The target is 7-methyl-GTP pyrophosphatase from Shewanella sp.

Target sequence: MTPQLILASTSVFRQALLQKLGLAFGSCNPDIDESPMTNESAQDLVLRLAKAKAKAGATHFPHGLIIGSDQVAVIDGKIIGKPLNRENAIKQLSQASGKVITFYTGLALYDAKTGEVTAQVEPFTVHFRQLTAAQIVAYVDKEQPFYCAGSFKSEGLGIALFTRLEGRDPNTLIGLPLILLTEMLLNHGIDVLAD

Starting binder sequence: QTLNEAFREAARQGSLYLDYLLADFALEQARRAGSSDALSDRVLSQFEPEDREEVREIFREAGASGDLMELARRLMEFFRR

Predicted complex (target, then binder):
Amino acid sequence: MTPQLILASTSVFRQALLQKLGLAFGSCNPDIDESPMTNESAQDLVLRLAKAKAKAGATHFPHGLIIGSDQVAVIDGKIIGKPLNRENAIKQLSQASGKVITFYTGLALYDAKTGEVTAQVEPFTVHFRQLTAAQIVAYVDKEQPFYCAGSFKSEGLGIALFTRLEGRDPNTLIGLPLILLTEMLLNHGIDVLAD
Amino acid sequence: QTLNEAFREAARQGSLYLDYLLADFALEQARRAGSSDALSDRVLSQFEPEDREEVREIFREAGASGDLMELARRLMEFFRR
């Protein structure tokens, strides 16, 4: 009646997020090839990888309920990574000025006993103010956002770069859609609010 | 990913919330391992050997106060170096 809940992720941030729901769970390394396929959209990529990670976890937990997730950031239809240096951070923010960066997070719940999979992609969109070159340089030199995809730190001075944040769940931006996961678990008969 | 790697990443992002999230997670893992104090050996093994004594002391000092936000702030400062 209560299957073993497994998070197929080595991400400590995703583990810490899942722990907030108060349910006992294990974790595992899904150890899959995360390379994109030719002409694969960001949404298709994270959906496929979330499902693949969850299914890979079932190899070691044949009666488990397995959670898989994956996330990418997108600007102008292209997946972006961390800028890693000053020049690239300025370039990313110049590209984002007056536009959006959207984080797509795939979430999958795989029932290893039945083979049933439930999966969805959840967006979180950051809307940027029109920024001058001087404002971008000043921000980058103050915050040095070199290890943040999109070249901003949302919990610091980065709030001054935005016109709004659009999303269902702030935990989605970190890496695990908890509101969506709560719904998926409930549909599978697991109520995180039950005693 | 180890707790050490996660705390360094949170420090690079300058995100006190991420430090709060990780600190709470580490304390809960220690409690589940049977430790009533700051950290268990199992949790401490996720930190670099040269950092373990200082990390233990930060958790002991700030954990005794019960102020998780102060704990997160001290960890952010430590891993920022």
């Amino acid at each position: 009646m209560t299957p073993q809940l497994i998070l197929a992720s080595t991400s400590v941030f995703r583990q810490a997020l899942l722990q907030k729901l108060g349910l006992a769970f294990g974790s595992c390394n899904p150890d899959i090839d995360e390379s994109p396929m030719t002409n694969e959209s960001a949404q298709d990529l994270v959906l496929r990888l979330a499902k693949a990670k969850a299914k890979a976890g079932a190899t070691h937990f044949p009666h488990g309920l397995i959670i898989g997730s994956d996330q990418v950031a997108v600007i102008d239809g292209k997946i972006i990574g961390k800028p890693l240096n000053r020049e690239n951070a300025i370039k990313q923010l110049s590209q984002a000025s007056g536009k959006v960066i959207t984080f797509y997070t795939g979430l999958a719940l795989y029932d290893a006993k039945t083979g049933e999979v439930t999966a969805q992609v959840e967006p979180f969109t950051v809307h940027f103010r029109q920024l001058t070159a001087a404002q971008i340089v000043a921000y980058v030199d103050k915050e040095q956002p070199f290890y943040c995809a999109g070249s901003f730190k949302s919990e610091g001075l980065g709030i001054a770069l935005f016109t709004r944040l659009e999303g269902r769940d702030p935990n989605t931006l970190i890496g695990l859609p908890l509101i969506l996961l709560t719904e998926m678990l409930l549909n599978h008969g697991i109520d995180v609010l039950a005693d | 990913q180890t707790l050490n790697e996660a705390f360094r990443e949170a420090a690079r992002q300058g995100s006190l919330y991420l430090d709060y999230l990780l600190a709470d997670f580490a304390l809960e893992q220690a409690r589940r391992a049977g430790s009533s104090d700051a950290l268990s050996d199992r949790v401490l093994s996720q930190f670099e050997p040269e950092d373990r004594e200082e990390v233990r002391e930060i958790f002991r000092e700030a954990g005794a106060s019960g102020d998780l936000m102060e704990l997160a702030r001290r960890l952010m400062e430590f891993f920022r170096r």

All structures and changes in binding described here are predictions, not measurements.

## Design 1

Changing the binder's T to V at position 2 and A to W at position 6 is expected to hurt binding greatly. In the starting design, loop residue T2 only grazes target V12, while A6 in helix 1 sits against target V12 and F13. The edited binder has no reliable placement. Tryptophan may be too large for the space alanine fills, though its effect cannot be separated from the valine's.

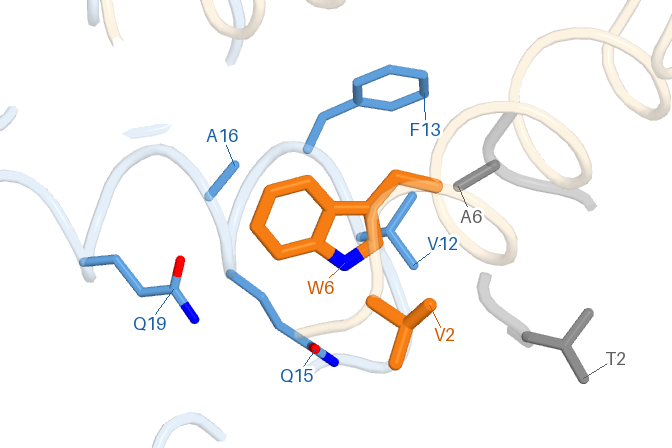
A to W at position 6 and T to V at position 2, with old side chains gray, new ones orange, and target V12, F13, Q15, A16 and Q19 blue. The close-ups each come from a single predicted structure, whose polar contacts are dashed; some don't hold up in repeat predictions, and the text doesn't count them.

## Design 2

Q to L at position 13, D to S at position 24 and S to A at position 45 are together expected to hurt badly. Binder Q13 originally rests on target C148, D24 brushes target Q19, and S45 has no lasting target contact. No dependable complex emerges, so the cause is unresolved.

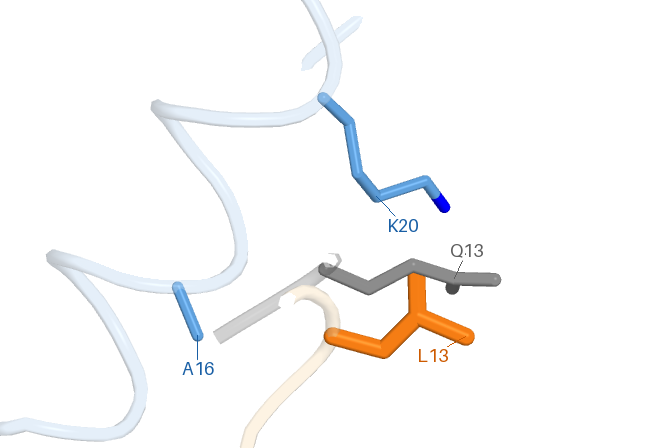
Q to L at position 13, with the old binder overlaid on the new pose, beside target A16 and K20.

## Design 3

R to I at position 12, L to W at position 18 and L to D at position 22 are expected to hurt severely. Beforehand, binder R12 contacts target Y147 and K153, both leucines cover target F13, and L18 also reaches target I174. Afterwards the binder's position is uncertain. Adding bulk and a charge to this hydrophobic patch plausibly disrupts it.

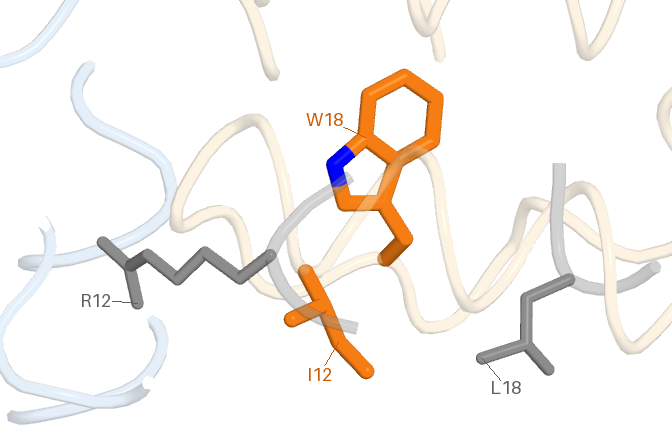
R to I at position 12 and L to W at position 18, with the old binder overlaid on the new pose and no target residue close enough to draw.

## Design 4

This design makes Q to R at position 1, A to M at position 6 and L to F at position 21, and is expected to hurt greatly. The original Q1 hydrogen-bonds to the target backbone at T10 and V12, A6 meets target V12 and F13, and L21 lies against target A16, L17 and K20. No trustworthy arrangement replaces these contacts. All three side chains grow, so crowding is a possible cause.

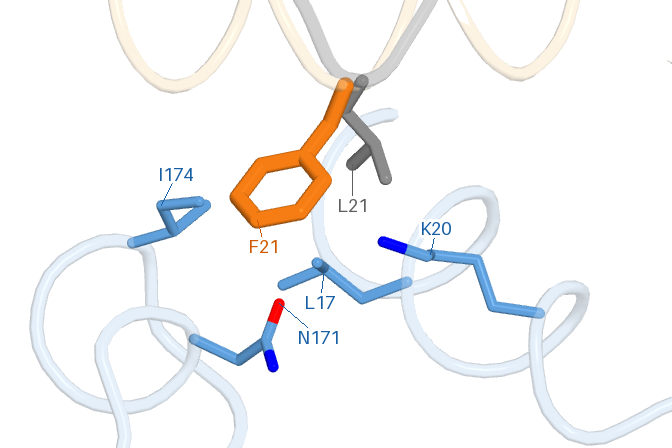
L to F at position 21, with the old binder overlaid on the new pose, near target L17, K20, N171 and I174.

## Design 5

In helix 2, L to D at position 21, F to N at position 25 and R to Q at position 32 are expected to hurt. Binder L21 and F25 originally line the target helix running from V12 to K20. The edited binder sits differently: D21 forms a salt bridge with target K53 but lies near the like-charged target E34, N25 meets target T10, and position 32 loses its faint contact with target Q19. Removing two hydrophobic side chains probably undoes the original fit.

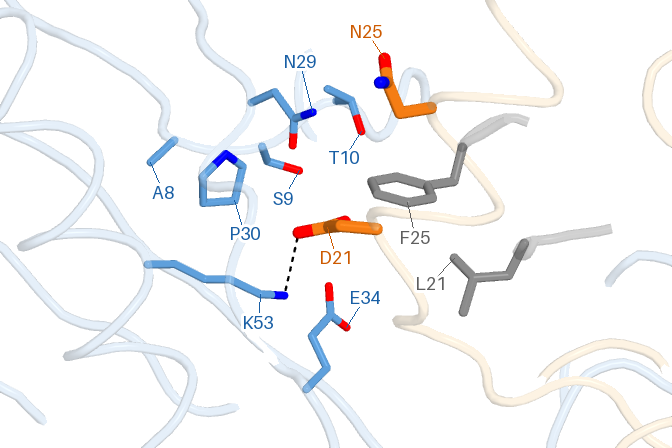
L to D at position 21 and F to N at position 25, with the old binder overlaid on the new pose, among target residues including T10, E34 and K53.

## Design 6

N to H at position 4, F to Y at position 25 and E to R at position 28 are expected to make little difference. Binder Y25 keeps the ring's contacts with target V12, Q15, A16 and Q19 and adds a hydrogen bond to Q15. Position 28 still touches target Q19, and position 4 stays off the interface. Hydrogen bonds from binder Q1 to target T10 and binder S15 to target E155 disappear, perhaps offsetting the gain.

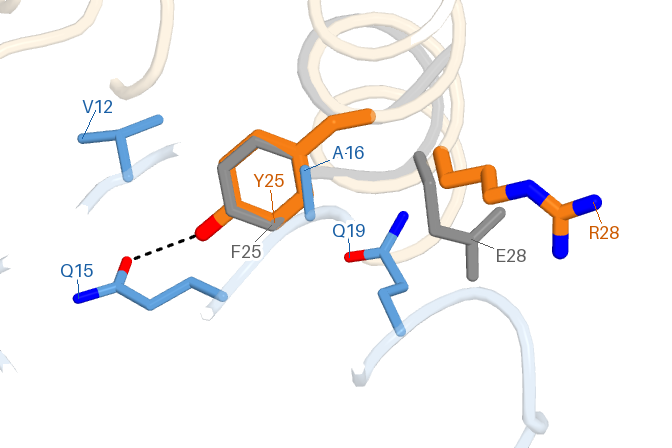
F to Y at position 25 and E to R at position 28, with target V12, Q15, A16 and Q19.

## Design 7

Combining Q to E at position 13, D to S at position 24 and E to P at position 48 is expected to hurt. Binder E13 retains target C148 and adds contact with target K153, including a backbone hydrogen bond, while the other two positions gain nothing. Elsewhere, binder Y17 trades its backbone hydrogen bond to target E155 for simple contact, and binder L18 leaves target I174. These losses may outweigh the gain.

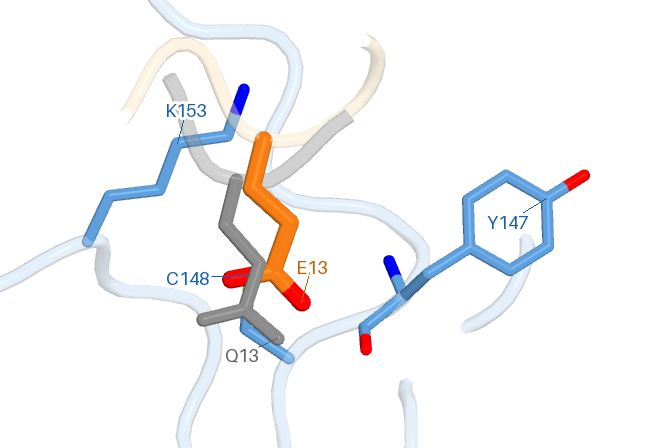
Q to E at position 13, with target Y147, C148 and K153.

## Design 8

With F to Y at position 25, R to A at position 42 and L to V at position 68, binding is expected to stay about the same. Binder Y25 again hydrogen-bonds to target Q15, and binder Q1 again loses its backbone bond to target T10. Positions 42 and 68 do not engage the target. Either aromatic ring appears to suit position 25.

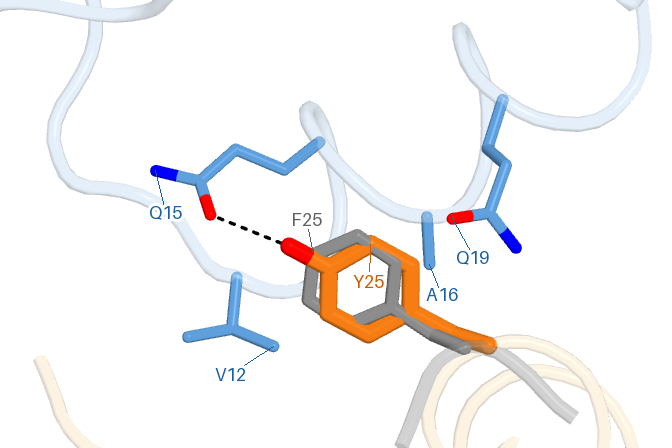
F to Y at position 25, with target V12, Q15, A16 and Q19.

## Design 9

Q to F at position 1, A to Y at position 10 and Q to Y at position 13 are expected to hurt sharply. The original residues lie against target V12, F13 and C148, respectively, and the edited binder cannot be placed reliably. There may be too little room for three added rings.

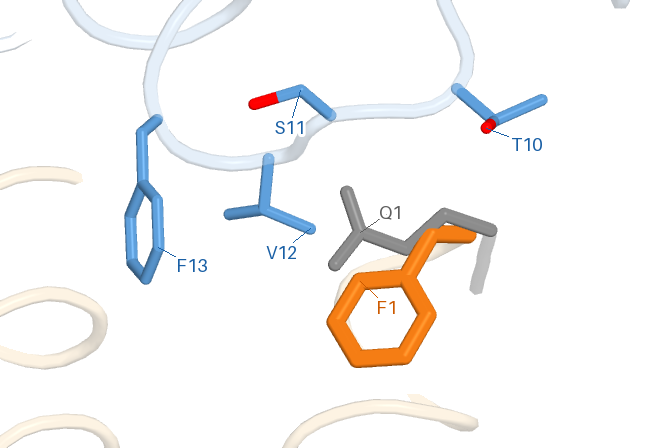
Q to F at position 1, with target T10, S11, V12 and F13.

## Design 10

R to E at position 12 and Y to Q at position 17 are expected to help, and this design replaces the starting sequence as the running best. Binder E12 stays against target Y147 but loses the backbone hydrogen bond to target K153. Binder Q17 keeps the backbone bond to target E155, giving up tyrosine's hydrogen bond to target K20 and its contact with target I174. Lost contacts do not explain the gain. Glutamate may suit the neighbourhood of the positive K153 better than arginine does, but neither edit is tested alone.

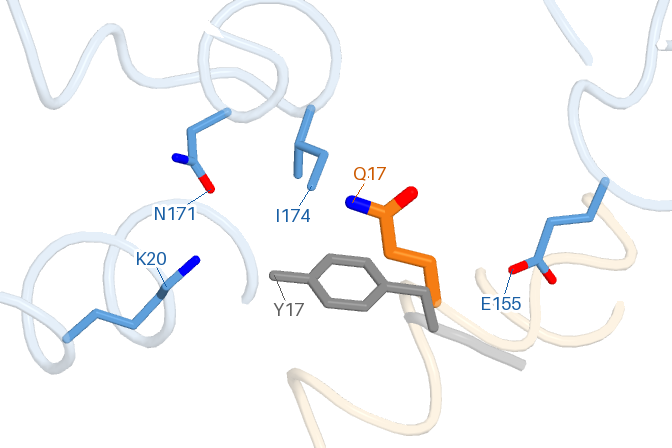
Y to Q at position 17, with target K20, E155, N171 and I174.

## Design 11

Applied to the new running best, D to F at position 19, A to P at position 38 and S to A at position 45 are expected to be roughly neutral, and are not kept. None of these positions holds a persistent target contact before or after. Binder Q13 exchanges its contact with target C148 for a hydrogen bond to the backbone of target Y147, binder S15 gains one to target S154, and binder L21 slips off target K20.

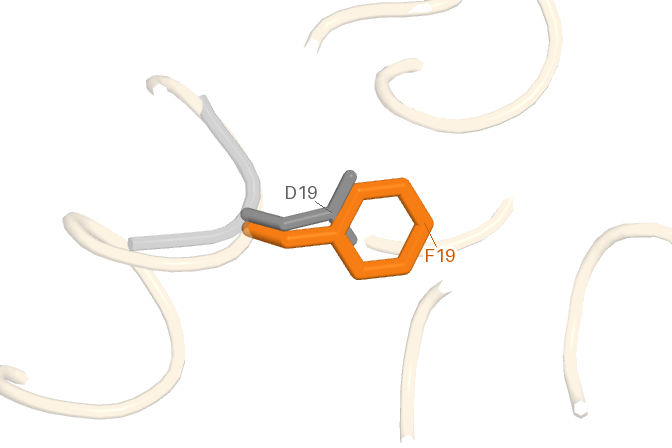
D to F at position 19, with no target residue near enough to show.

## Design 12

V to H at position 43 and L to V at position 68 are expected to hurt greatly. Neither original residue, in helices 3 and 5, steadily touches the target, yet the edited binder has no well-defined placement. The damage may lie in the binder's own fold. Valine at 68 is tolerated in design 8, which casts suspicion on the histidine, although the surrounding sequence differs.

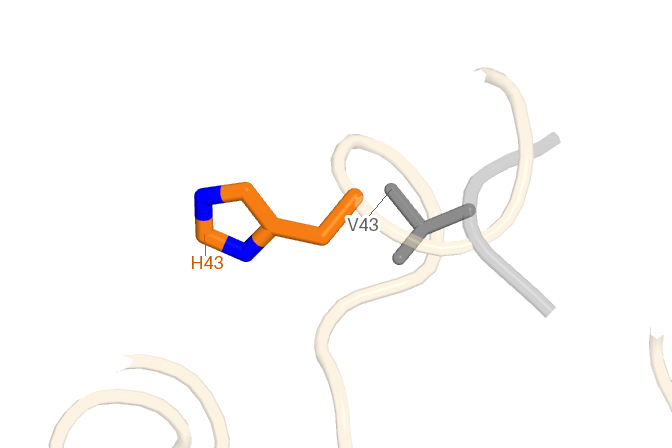
V to H at position 43, with no target residue within drawing range.

## Design 13

D to S at position 24, A to S at position 30 and E to A at position 77 are expected to help slightly, and all three enter the running best. Position 24 still only skims target Q19, and the others remain off the interface. Binder L21 loses target K20, and binder R80 approaches the like-charged target K153. Neither shift accounts for the small gain.

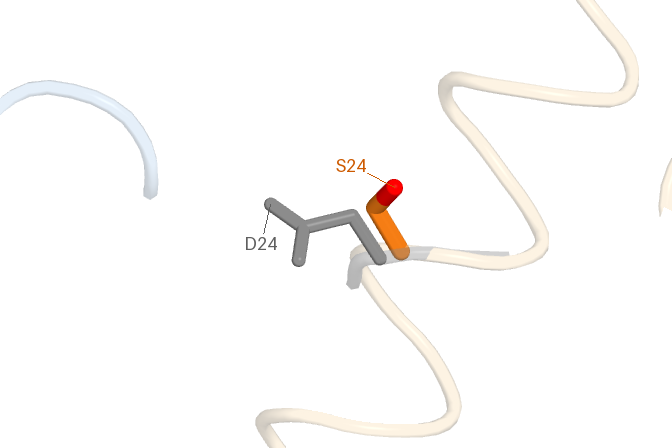
D to S at position 24, with no target residue close enough to draw.

## Design 14

D to F at position 19, D to E at position 37 and R to A at position 42 are expected to help, and are carried forward. None makes lasting contact with the target. Binder L21 regains target K20, while binder Q17 loses some contact with target E155 but keeps its backbone bond. The cause of the gain is unclear, and F19 and A42 each also appear in a neutral design.

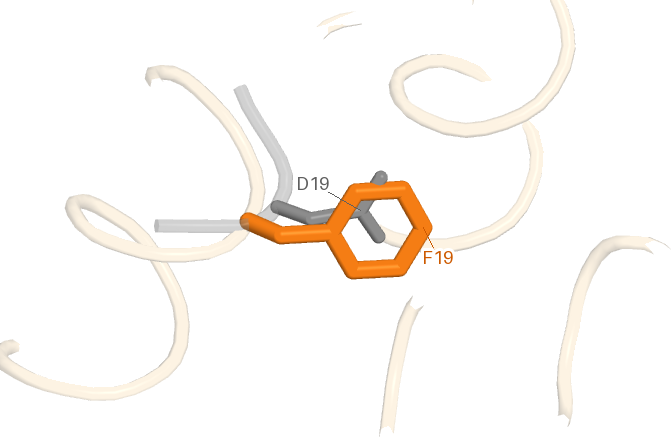
D to F at position 19, with no target residue near enough to appear.

## The overall best design

Design 14 is the overall best and is predicted to bind far better than the start. It combines the edits of designs 10, 13 and 14.

Final sequence: QTLNEAFREAAEQGSLQLFYLLASFALEQSRRAGSSEALSDAVLSQFEPEDREEVREIFREAGASGDLMELARRLMAFFRR

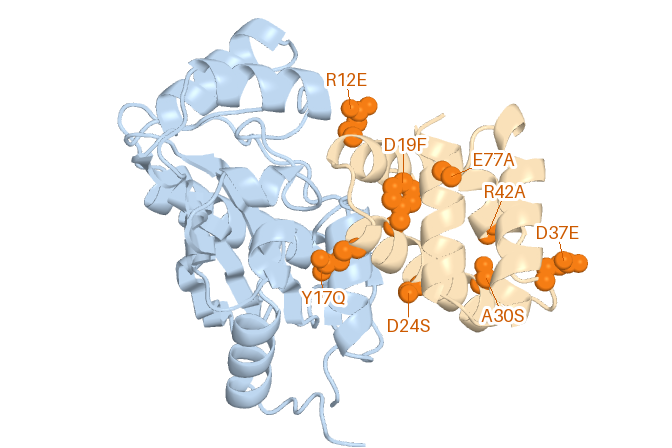
The final complex, with the target pale blue, the binder pale orange and side chains that differ from the start as orange spheres.

## What the predictions favor

The modelled interface centres on the target helix from V12 to K20. The predictions favor keeping a small residue at binder position 6, against target V12 and F13, and leucines at 18, 21 and 22, which cover target F13, A16, L17, K20 and I174. Binder position 25 accepts either F or Y.

Polar residues border this core. Binder Q1 hydrogen-bonds to the backbone of target V12, E9 meets target F13, and E28 and Q29 meet target Q19. Binder Q13 rests on target C148, and positions 15 to 17 hydrogen-bond to target E155. Binder E12 and Q17 are favored as a pair over arginine and tyrosine.

The predictions disfavor combinations that enlarge binder positions 6 or 10, put charged or polar residues at 21, 22 and 25, or crowd positions 18 and 21 with aromatic rings. Residues away from the interface also need care, since edits there are expected to help in some combinations and to hurt greatly in another. Because every design carries several edits, these preferences for single positions remain inferences.